Designing an antibody Fv against a DNA ligase LigA-related protein

The target is a DNA ligase LigA-related protein from Gammaproteobacteria.

Target sequence: MYTEDQVKEIMQLTGELLQPNNYSDTQSVAMLSKALRFHEYRYYVLSEPLIADIEYDTLYKKLVELETRNPK

Starting Fv, numbered sequentially along each chain: VH: EVKLQQSGAELVKPGASVKLSCTASGFTLTNSVMHWVKQRPGQGLEWIGRILTSYLEVKYDPKFQGKATITVDMYSNIAYLRLTSLTSEDTAVYYCGREYPLGKTFLWGAGTTVTVSS VL: DIELTQSPSSVPVTLGESVSISCRSSTSVQVINGNSQLYWFLQRPGQSPQLLIYYASNRASGVSDRFSGSGSGTDFTLRISRVEAGDFGVYYCLQATSTSYTFGSGTKLEIK

Modelled complex:
């Protein structure tokens, strides 16, 4: 499903999203959605997650919070 | 209000097919793990399968391979279970359920009764 | 093929008592990130299932602290303290892998 280059890109993105950052709400929704979709695949399809469950929860909560503020 | 609304009861003949629906309200089916579960009268819960909606990736219990087909329509926000070649063994209540994130939440529909009767 | 066997299959309980329910797996339950992929559900009469415990020991949101889960590998236990009227029904454990989910045989909690 994912190439090595895609994995590298998304893992870099994941690291950025877990730290304080200056992304706009629109950028953050897109980036969080991409990362969460990938980590869902790692978890449910491969059973080989690349992040801890608490890190996944952090990304998920950020996305939910942003979607509550901006229901699009 | 977040809920799953399942289609009404079905009375069907042996050999027929039936398609059950499970409509999401208050959320979209994106990024969901949607399950289907069977319960025969007076018996326990049996897992049929699940679809990972982000990838349309489906897994079935081997017992239901060829019997059940799980799909979703992201436009209408509906998950489906199709059962084919119905027999009396298919008489049951069928539940849909949403798992997310990582198994910490399971939201269930109220179930749909399918009765296969000659 | 993974089998989950629950015991007892039925247990009569007086309100206010505590009870333990066992779930035994034919093979070790999958562990992902240190979390056993084992869940407990309650199905009250005429209702759909309700999640009580995820990852063997974590209470789902809104679930009373009278419920506690424990165990690892092949042996898991659900303990219910101070049983209340709303606790009666059938309890199921569920295991998950990337390819399959399996419900346990069920344990019916009945009023004595």
């Amino acid at each position: 499903m994912y190439t090595e280059d895609q994995v590298k890109e998304i893992m870099q993105l994941t690291g950025e999203l877990l730290q304080p950052n200056n992304y706009s709400d629109t950028q953050s929704v897109a980036m969080l959605s991409k990362a969460l979709r990938f980590h869902e695949y790692r978890y449910y399809v491969l059973s080989e997650p690349l992040i801890a469950d608490i890190e996944y929860d952090t990304l998920y909560k950020k996305l939910v919070e942003l979607e509550t503020r901006n229901p699009k | 209000e977040v809920k799953l609304q399942q289609s009404g009861a079905e009375l069907v003949k042996p050999g027929a097919s039936v398609k059950l629906s499970c409509t999401a309200s208050g959320f979209t089916l994106t990024n969901s793990v949607m399950h289907w579960v069977k319960q025969r009268p007076g018996q326990g819960l049996e897992w049929i399968g699940r679809i990972l909606t982000s990838y349309l990736e489906v897994k079935y219990d081997p017992k239901f391979q060829g019997k059940a087909t799980i799909t979703v329509d992201m436009y209408s926000n509906i998950a489906y279970l199709r059962l084919t070649s119905l027999t009396s063994e298919d008489t049951a209540v069928y539940y849909c359920g949403r798992e997310y994130p990582l198994g910490k939440t399971f939201l269930w529909g109220a179930g749909t009764t399918v009765t296969v009767s000659s | 093929d993974i089998e989950l066997t629950q015991s007892p299959s039925s247990v009569p309980v007086t309100l206010g008592e505590s009870v333990s329910i066992s779930c035994r797996s034919s093979t070790s339950v999958q562990v992902i990130n240190g979390n056993s992929q084992l869940y407990w559900f309650l199905q009250r009469p005429g209702q759909s299932p309700q999640l009580l415990i995820y990852y063997a020991s974590n209470r789902a949101s809104g679930v009373s602290d009278r419920f506690s889960g424990s165990g690892s590998g092949t042996d898991f236990t659900l303990r219910i303290s101070r049983v209340e009227a709303g606790d009666f029904g059938v309890y199921y454990c569920l295991q998950a892998t990337s390819t399959s989910y399996t419900f346990g045989s069920g344990t019916k909690l009945e009023i004595k």

All structures and effects on binding described here are computed predictions, not laboratory measurements.

1. Heavy-chain S32 grazes target E40, and heavy-chain Y100 hydrogen-bonds to target Y56 and rests on Y60. Light-chain I32 lies against target Y43, S47 and P49, while light-chain S98 brushes target Y44, V45 and S47. Do heavy-chain S32R and Y100L with light-chain I32P and S98L improve or worsen predicted binding? They worsen it greatly. No reliable complex emerges, so we cannot single out a cause. The starting Fv remains the working design.

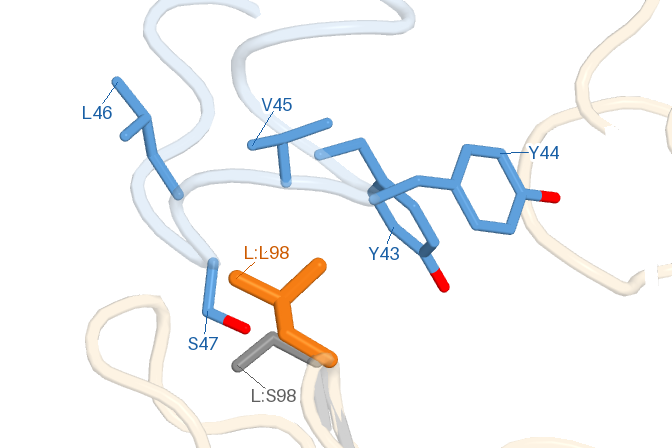
Light-chain S98L near target Y44, V45 and S47, with the old side chain gray, the new one orange and target residues blue. In every panel, a dashed line is a polar contact in that particular model; some don't hold up in repeat predictions, and the text doesn't count them.

2. Heavy-chain N31, in CDR-H1, only skims target E40. Is N31H likely to harm binding? No, it is likely beneficial, and it enters the working design. Histidine settles against target S33, L36 and E40 and hydrogen-bonds to E40. Its ring probably covers more of this helix while still offering the carboxylate a donor. Elsewhere, heavy-chain R98 gains a hydrogen bond to target Y60, while heavy-chain Y100 and light-chain Y55 lose theirs to target Y56 and Y43, respectively.

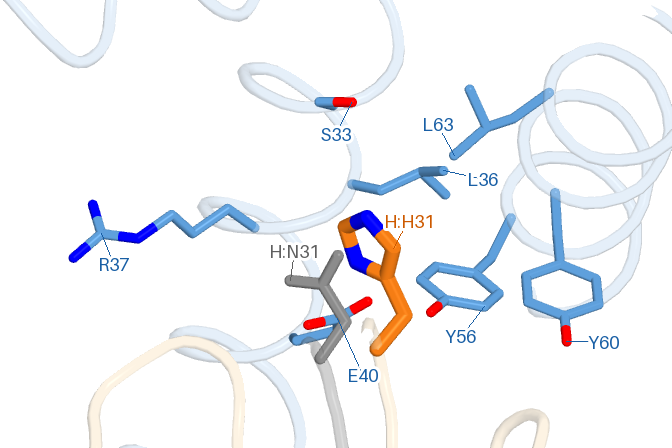
Heavy-chain N31H with target S33, L36 and E40.

3. In CDR-H3, heavy-chain R98 and Y100 engage target Y60, and heavy-chain L102 nestles among target Y43, Y44, D53 and Y56. Light-chain S98 brushes target Y44, V45 and S47. Do heavy-chain R98K, Y100N and L102I with light-chain S98D reduce predicted affinity? Yes, sharply. The lysine and asparagine hardly reach target Y60, and isoleucine keeps a backbone hydrogen bond to target Y44 but no longer packs against it. Poorer coverage of these tyrosines may explain the loss.

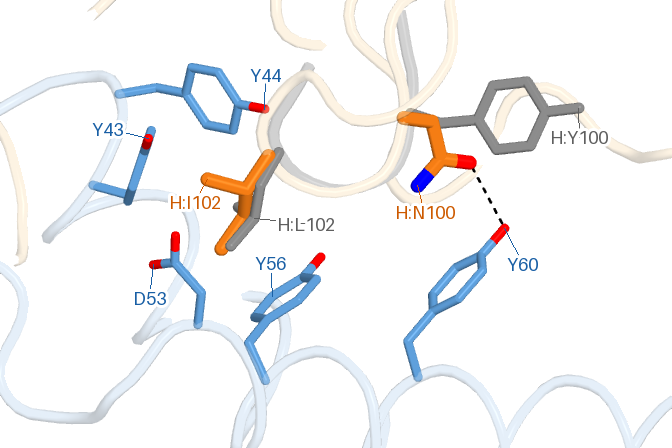
Heavy-chain L102I and Y100N with target Y43, Y44, Y56 and Y60.

4. Heavy-chain H31 bonds to target E40, heavy-chain L52 and E99 meet target Y44, and heavy-chain Y100 covers target Y60. With heavy-chain H31Y, L52E, E99L and Y100P, does the modelled hold change? Yes, it weakens severely, leaving no dependable pose. Leucine cannot reproduce the glutamate's hydrogen bond to target Y44, and proline may distort CDR-H3, but both explanations are conjecture.

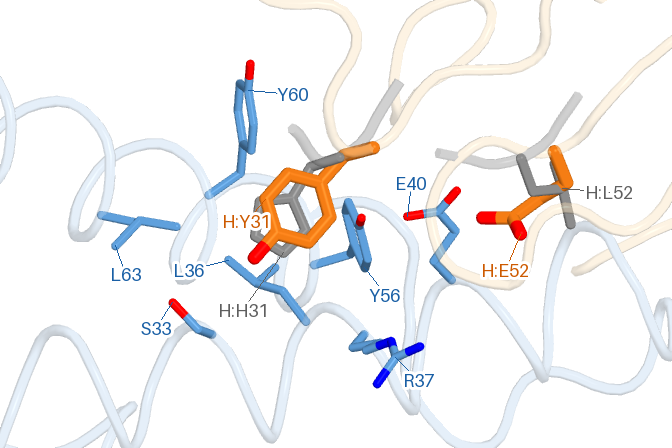
Heavy-chain H31Y and L52E with target L36, R37 and E40.

5. Heavy-chain L52 leans on target Y44 and heavy-chain Y100 on target Y60. Light-chain Y55 grazes target Y43 and D53, and light-chain Y101 grazes target Y44. Should heavy-chain L52F and Y100R with light-chain Y55V and Y101R keep, gain or lose binding? They are likely to lose binding. Phenylalanine adds contact with target E40, and heavy-chain R100 forms a salt bridge with target D57. However, heavy-chain E99 and L102 stop packing against target Y44, and heavy-chain K104 nears the like-charged target K61, which may outweigh those gains.

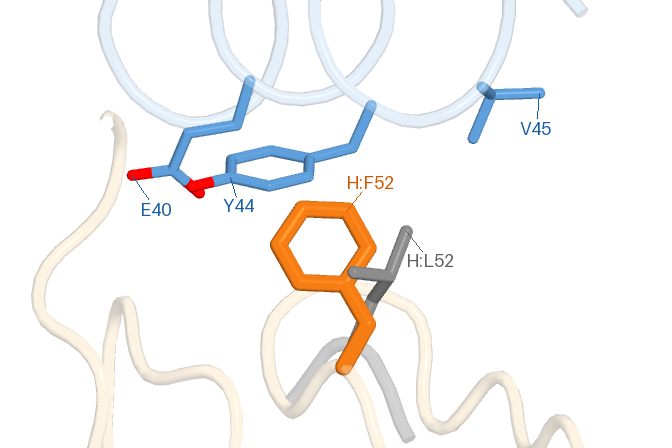
Heavy-chain L52F with target E40, Y44 and V45.

6. Heavy-chain Y55 hydrogen-bonds to target Y2 and the R37 backbone, and lies against target R37 and Y41. Heavy-chain P101 touches target Y56 and Y60, heavy-chain T30 has no lasting contact, and light-chain Y55 has only faint ones. Do heavy-chain T30S, Y55N and P101G with light-chain Y55T improve or worsen predicted binding? They improve it, and all four join the working design. The contacts do not explain why: asparagine merely skims target Y41 and V45, glycine skims target Y56, and heavy-chain S54 and L102 lose backbone hydrogen bonds. Glycine might let CDR-H3 relax.

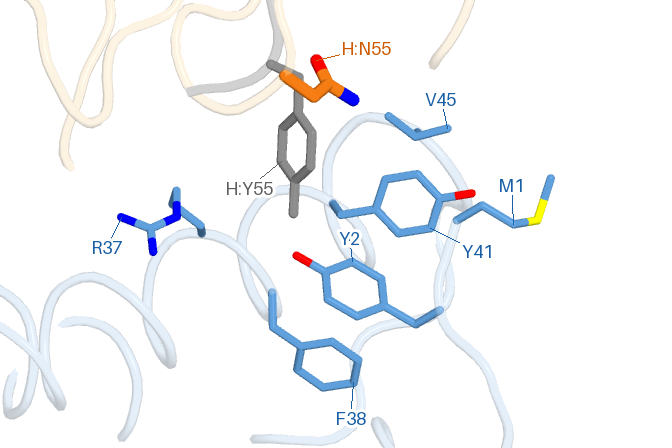
Heavy-chain Y55N with target Y2, R37, Y41 and V45.

7. Heavy-chain H31 and S54 both hydrogen-bond to target E40, heavy-chain G101 skims target Y56, and heavy-chain L102 sits among target Y43, Y44, D53 and Y56. Are heavy-chain H31I, S54Y, G101Y and L102W likely to harm binding? Yes, they are likely harmful. Yet the aromatics reach widely: heavy-chain Y54 to target Y41, heavy-chain Y101 to target Y60 and K61, and tryptophan to target H39, E40, P49 and I51. More contact need not mean better fit, and crowding or the lost histidine bond may be the cost.

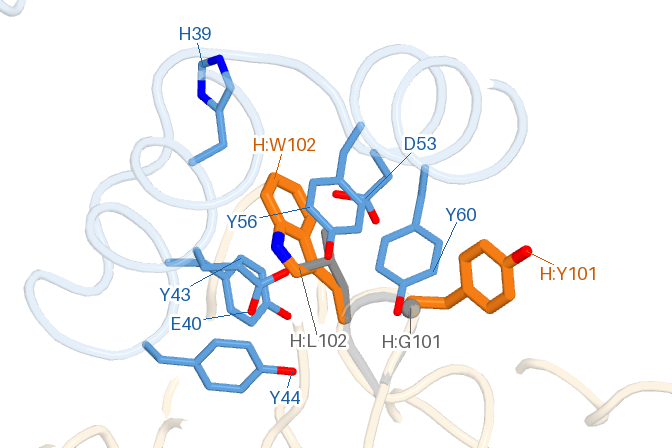
Heavy-chain L102W and G101Y with target H39, Y43, Y44, Y56 and Y60.

8. Heavy-chain H31 bonds to target E40, heavy-chain E57 touches target V45, heavy-chain L102 occupies its tyrosine-lined pocket, and light-chain I32 meets target Y43, S47 and P49. Do heavy-chain H31I, E57L and L102Y with light-chain I32V reduce predicted affinity? Yes, they reduce it. Valine and tyrosine keep the old partners, tyrosine adds a bond to the target H39 backbone, and heavy-chain L57 shifts to target Y41. Isoleucine cannot hydrogen-bond to target E40, a plausible weakness shared with design 7.

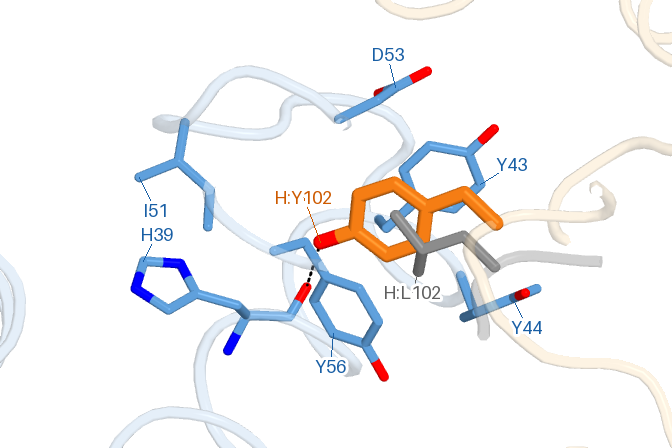
Heavy-chain L102Y with target H39, Y43, Y44, D53 and Y56.

9. Heavy-chain H31, Y100 and L102 still engage target E40, Y60 and the pocket, respectively, and light-chain Q30 hydrogen-bonds to target S47. With heavy-chain H31T, Y100F and L102R plus light-chain Q30L, does the modelled hold change? Yes, it becomes far weaker. Phenylalanine stays on target Y60, but the replaced histidine and glutamine take their hydrogen bonds with them. Arginine pairs with target D53 while giving up target Y44, and a salt bridge may poorly repay burying a charge among aromatic rings.

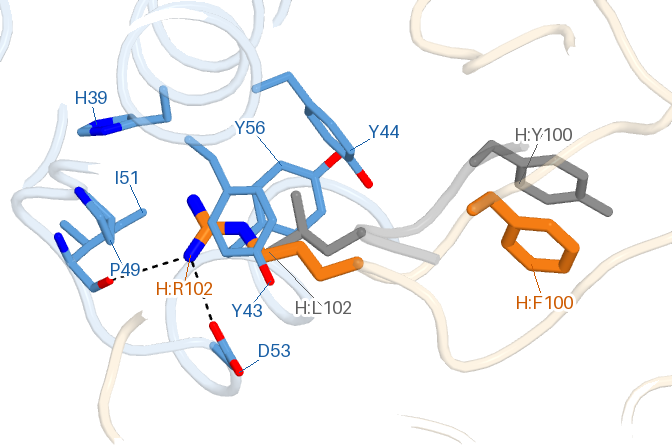
Heavy-chain L102R and Y100F with target Y43, Y44, D53 and Y56.

10. Light-chain I32, in CDR-L1, fits against target Y43, S47 and P49. Should I32L alone keep, gain or lose binding? It is predicted to lose a great deal. Leucine touches target E48 instead, light-chain Q30 loses its bond to target S47, and light-chain N33 loses its bonds to target D53 and the I51 backbone. The two side chains are isomers, so shape probably matters here: isoleucine's branch close to the backbone may help seat the whole loop.

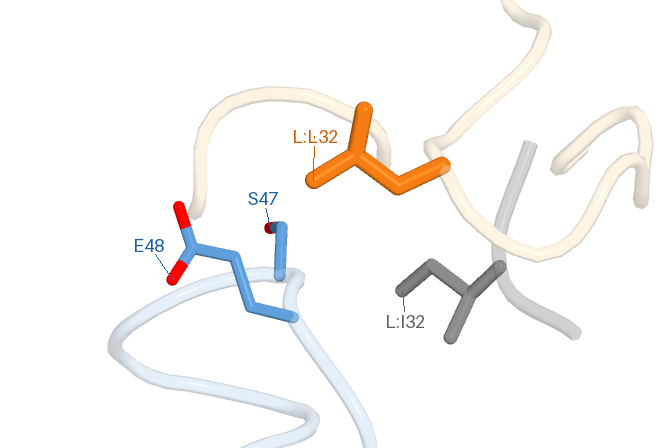
Light-chain I32L near target S47 and E48, with the earlier binder overlaid on the new pose.

11. Heavy-chain L102 and light-chain I32 both touch target Y43, light-chain N35 hydrogen-bonds to target D53, and light-chain S98 rests on target V45. Do heavy-chain L102T and light-chain I32V, N35Y and S98L improve or worsen predicted binding? They worsen it markedly. Threonine, probably too short, misses target Y43 and Y44. Valine lets go of target S47, tyrosine meets target D53 without bonding, and leucine moves to target L46. Heavy-chain E99 also loses its bond to target Y44.

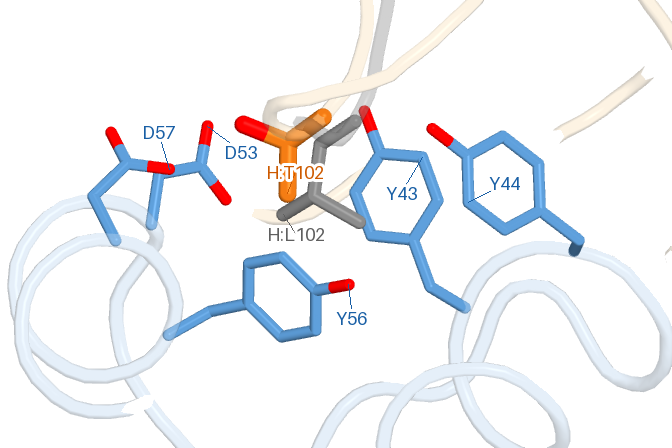
Heavy-chain L102T with target Y43, Y44, D53 and Y56.

12. Heavy-chain L52 lies on target Y44, which heavy-chain G103 grazes. Light-chain Q30 bonds to target S47, and light-chain N33 to target D53 and the I51 backbone. Are heavy-chain L52N and G103D with light-chain Q30I and N33E likely to harm binding? Yes, likely very harmful, with no trustworthy complex predicted. One suspect is the glutamate, which would put a negative charge beside target D53 where an amide donated a hydrogen bond.

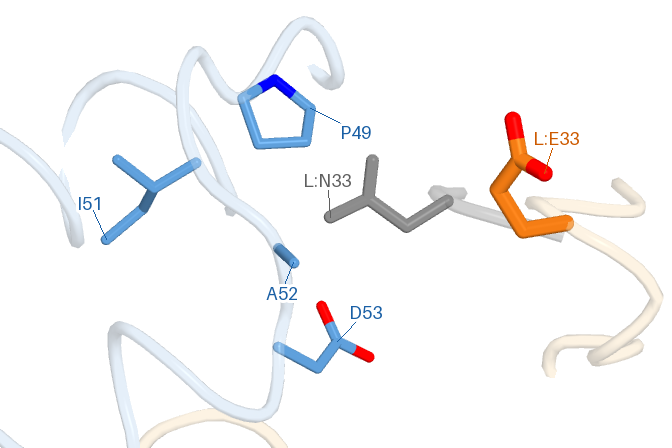
Light-chain N33E overlaid on the earlier design's pose, near target P49, I51 and D53.

13. Heavy-chain S54 bonds to target E40, heavy-chain Y100 covers target Y60, heavy-chain L102 fills the pocket, and light-chain Q37 bonds to target Y43. Do heavy-chain S54D, Y100N and L102G with light-chain Q37L reduce predicted affinity? Yes, drastically, and the placement of the binder becomes uncertain. Glycine would leave the pocket empty and aspartate could repel target E40, though neither effect is isolated.

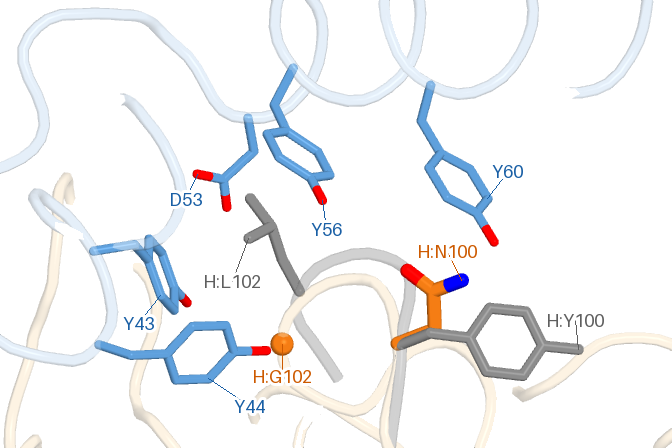
Heavy-chain L102G and Y100N overlaid on the earlier design's pose, near target Y43, Y44, Y56 and Y60.

14. Heavy-chain E57 touches target V45 and heavy-chain Y100 touches target Y60, while heavy-chain V58 and light-chain T55 have no steady partner. With heavy-chain E57D, V58I and Y100W plus light-chain T55Y, does the modelled hold change? Yes, it strengthens, and this becomes the working design. Aspartate and tryptophan keep the same partners, and the restored tyrosine brushes target Y43 and D53. Heavy-chain N55 now bonds to the target R37 backbone and meets Y41, and heavy-chain L52 reaches target E40. A broader ring or a better seated CDR-H2 could be responsible.

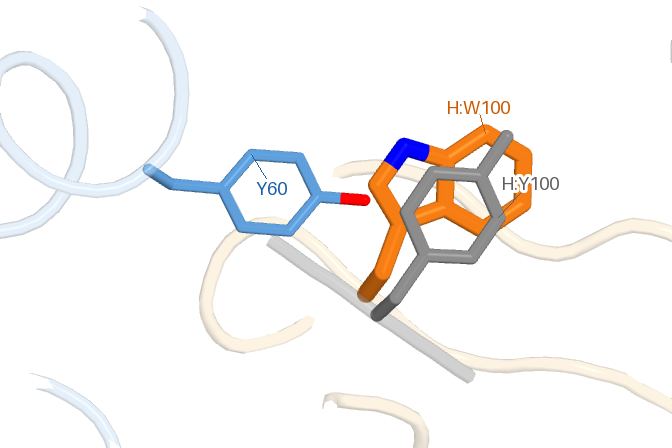
Heavy-chain Y100W with target Y60.

15. Heavy-chain R98, at the base of CDR-H3, hydrogen-bonds to target Y60. Should R98G keep, gain or lose binding? It is likely to keep it, and the working design retains arginine. Glycine makes no lasting target contact, so the bond apparently adds little, perhaps because heavy-chain W100 already covers that tyrosine.

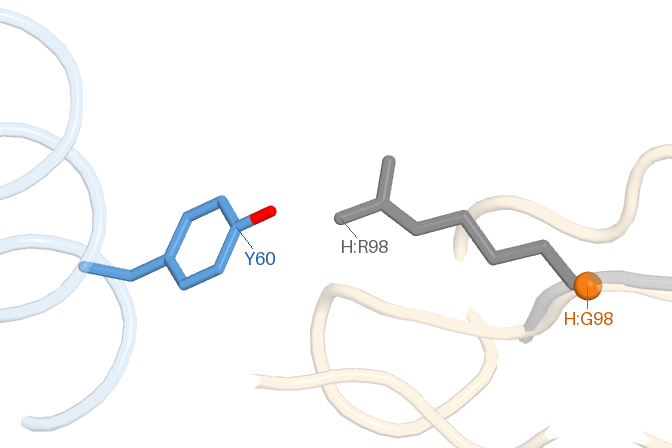
Heavy-chain R98G with target Y60.

16. Heavy-chain R50 grazes target Y44, heavy-chain L52 meets target E40 and Y44, heavy-chain L102 fills the pocket, and light-chain N35 bonds to target D53. Do heavy-chain R50L, L52I and L102N with light-chain N35H improve or worsen predicted binding? They worsen it substantially. Histidine preserves the bond to target D53, and asparagine bonds to target Y43, Y44 and D53. But asparagine no longer packs against target Y44, and isoleucine loses target E40. Polar bonds seem a poor exchange for leucine's nonpolar fit.

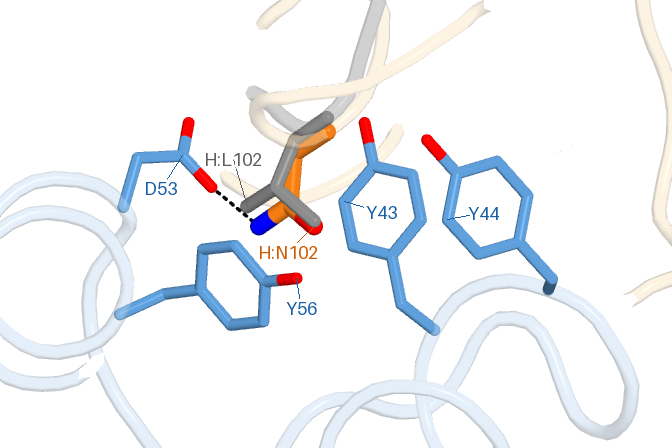
Heavy-chain L102N with target Y43, Y44, D53 and Y56.

Design 14 is the best overall, with a confidently modelled interface and far better predicted binding than the start. It carries heavy-chain T30S, N31H, Y55N, E57D, V58I, Y100W and P101G, with the light chain back at its original sequence.

Final design: VH: EVKLQQSGAELVKPGASVKLSCTASGFTLSHSVMHWVKQRPGQGLEWIGRILTSNLDIKYDPKFQGKATITVDMYSNIAYLRLTSLTSEDTAVYYCGREWGLGKTFLWGAGTTVTVSS VL: DIELTQSPSSVPVTLGESVSISCRSSTSVQVINGNSQLYWFLQRPGQSPQLLIYYASNRASGVSDRFSGSGSGTDFTLRISRVEAGDFGVYYCLQATSTSYTFGSGTKLEIK

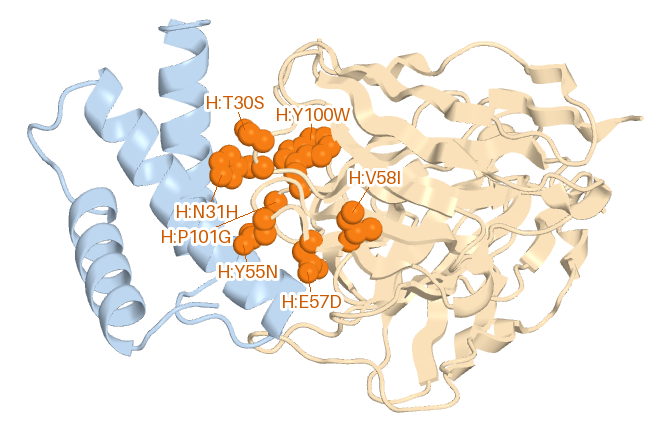
The final complex, with the target pale blue, the binder pale orange and side chains that differ from the start as orange spheres.

What does this target want? The predictions favor a medium-sized nonpolar side chain, heavy-chain L102, among target Y43, Y44, D53 and Y56. Every design replacing it fares worse, although always with other substitutions present. They also favor a large aromatic at heavy-chain 100 against target Y60, with heavy-chain V33, L52 and E99 around target Y44.

The acidic target residues appear to want donors or positive charge: heavy-chain H31 and S54 for target E40, light-chain N33 and N35 for target D53, and heavy-chain K104 for target D57. The amides of light-chain Q30 and Q37 serve target S47 and Y43. The clearest evidence, from single substitutions, favors histidine at heavy-chain 31 and isoleucine at light-chain 32, while heavy-chain R98 looks dispensable.

The predictions argue against leucine at light-chain 32 and, more tentatively, against acids facing target E40 or D53 and against trading snug nonpolar packing for extra bulk or polar bonds.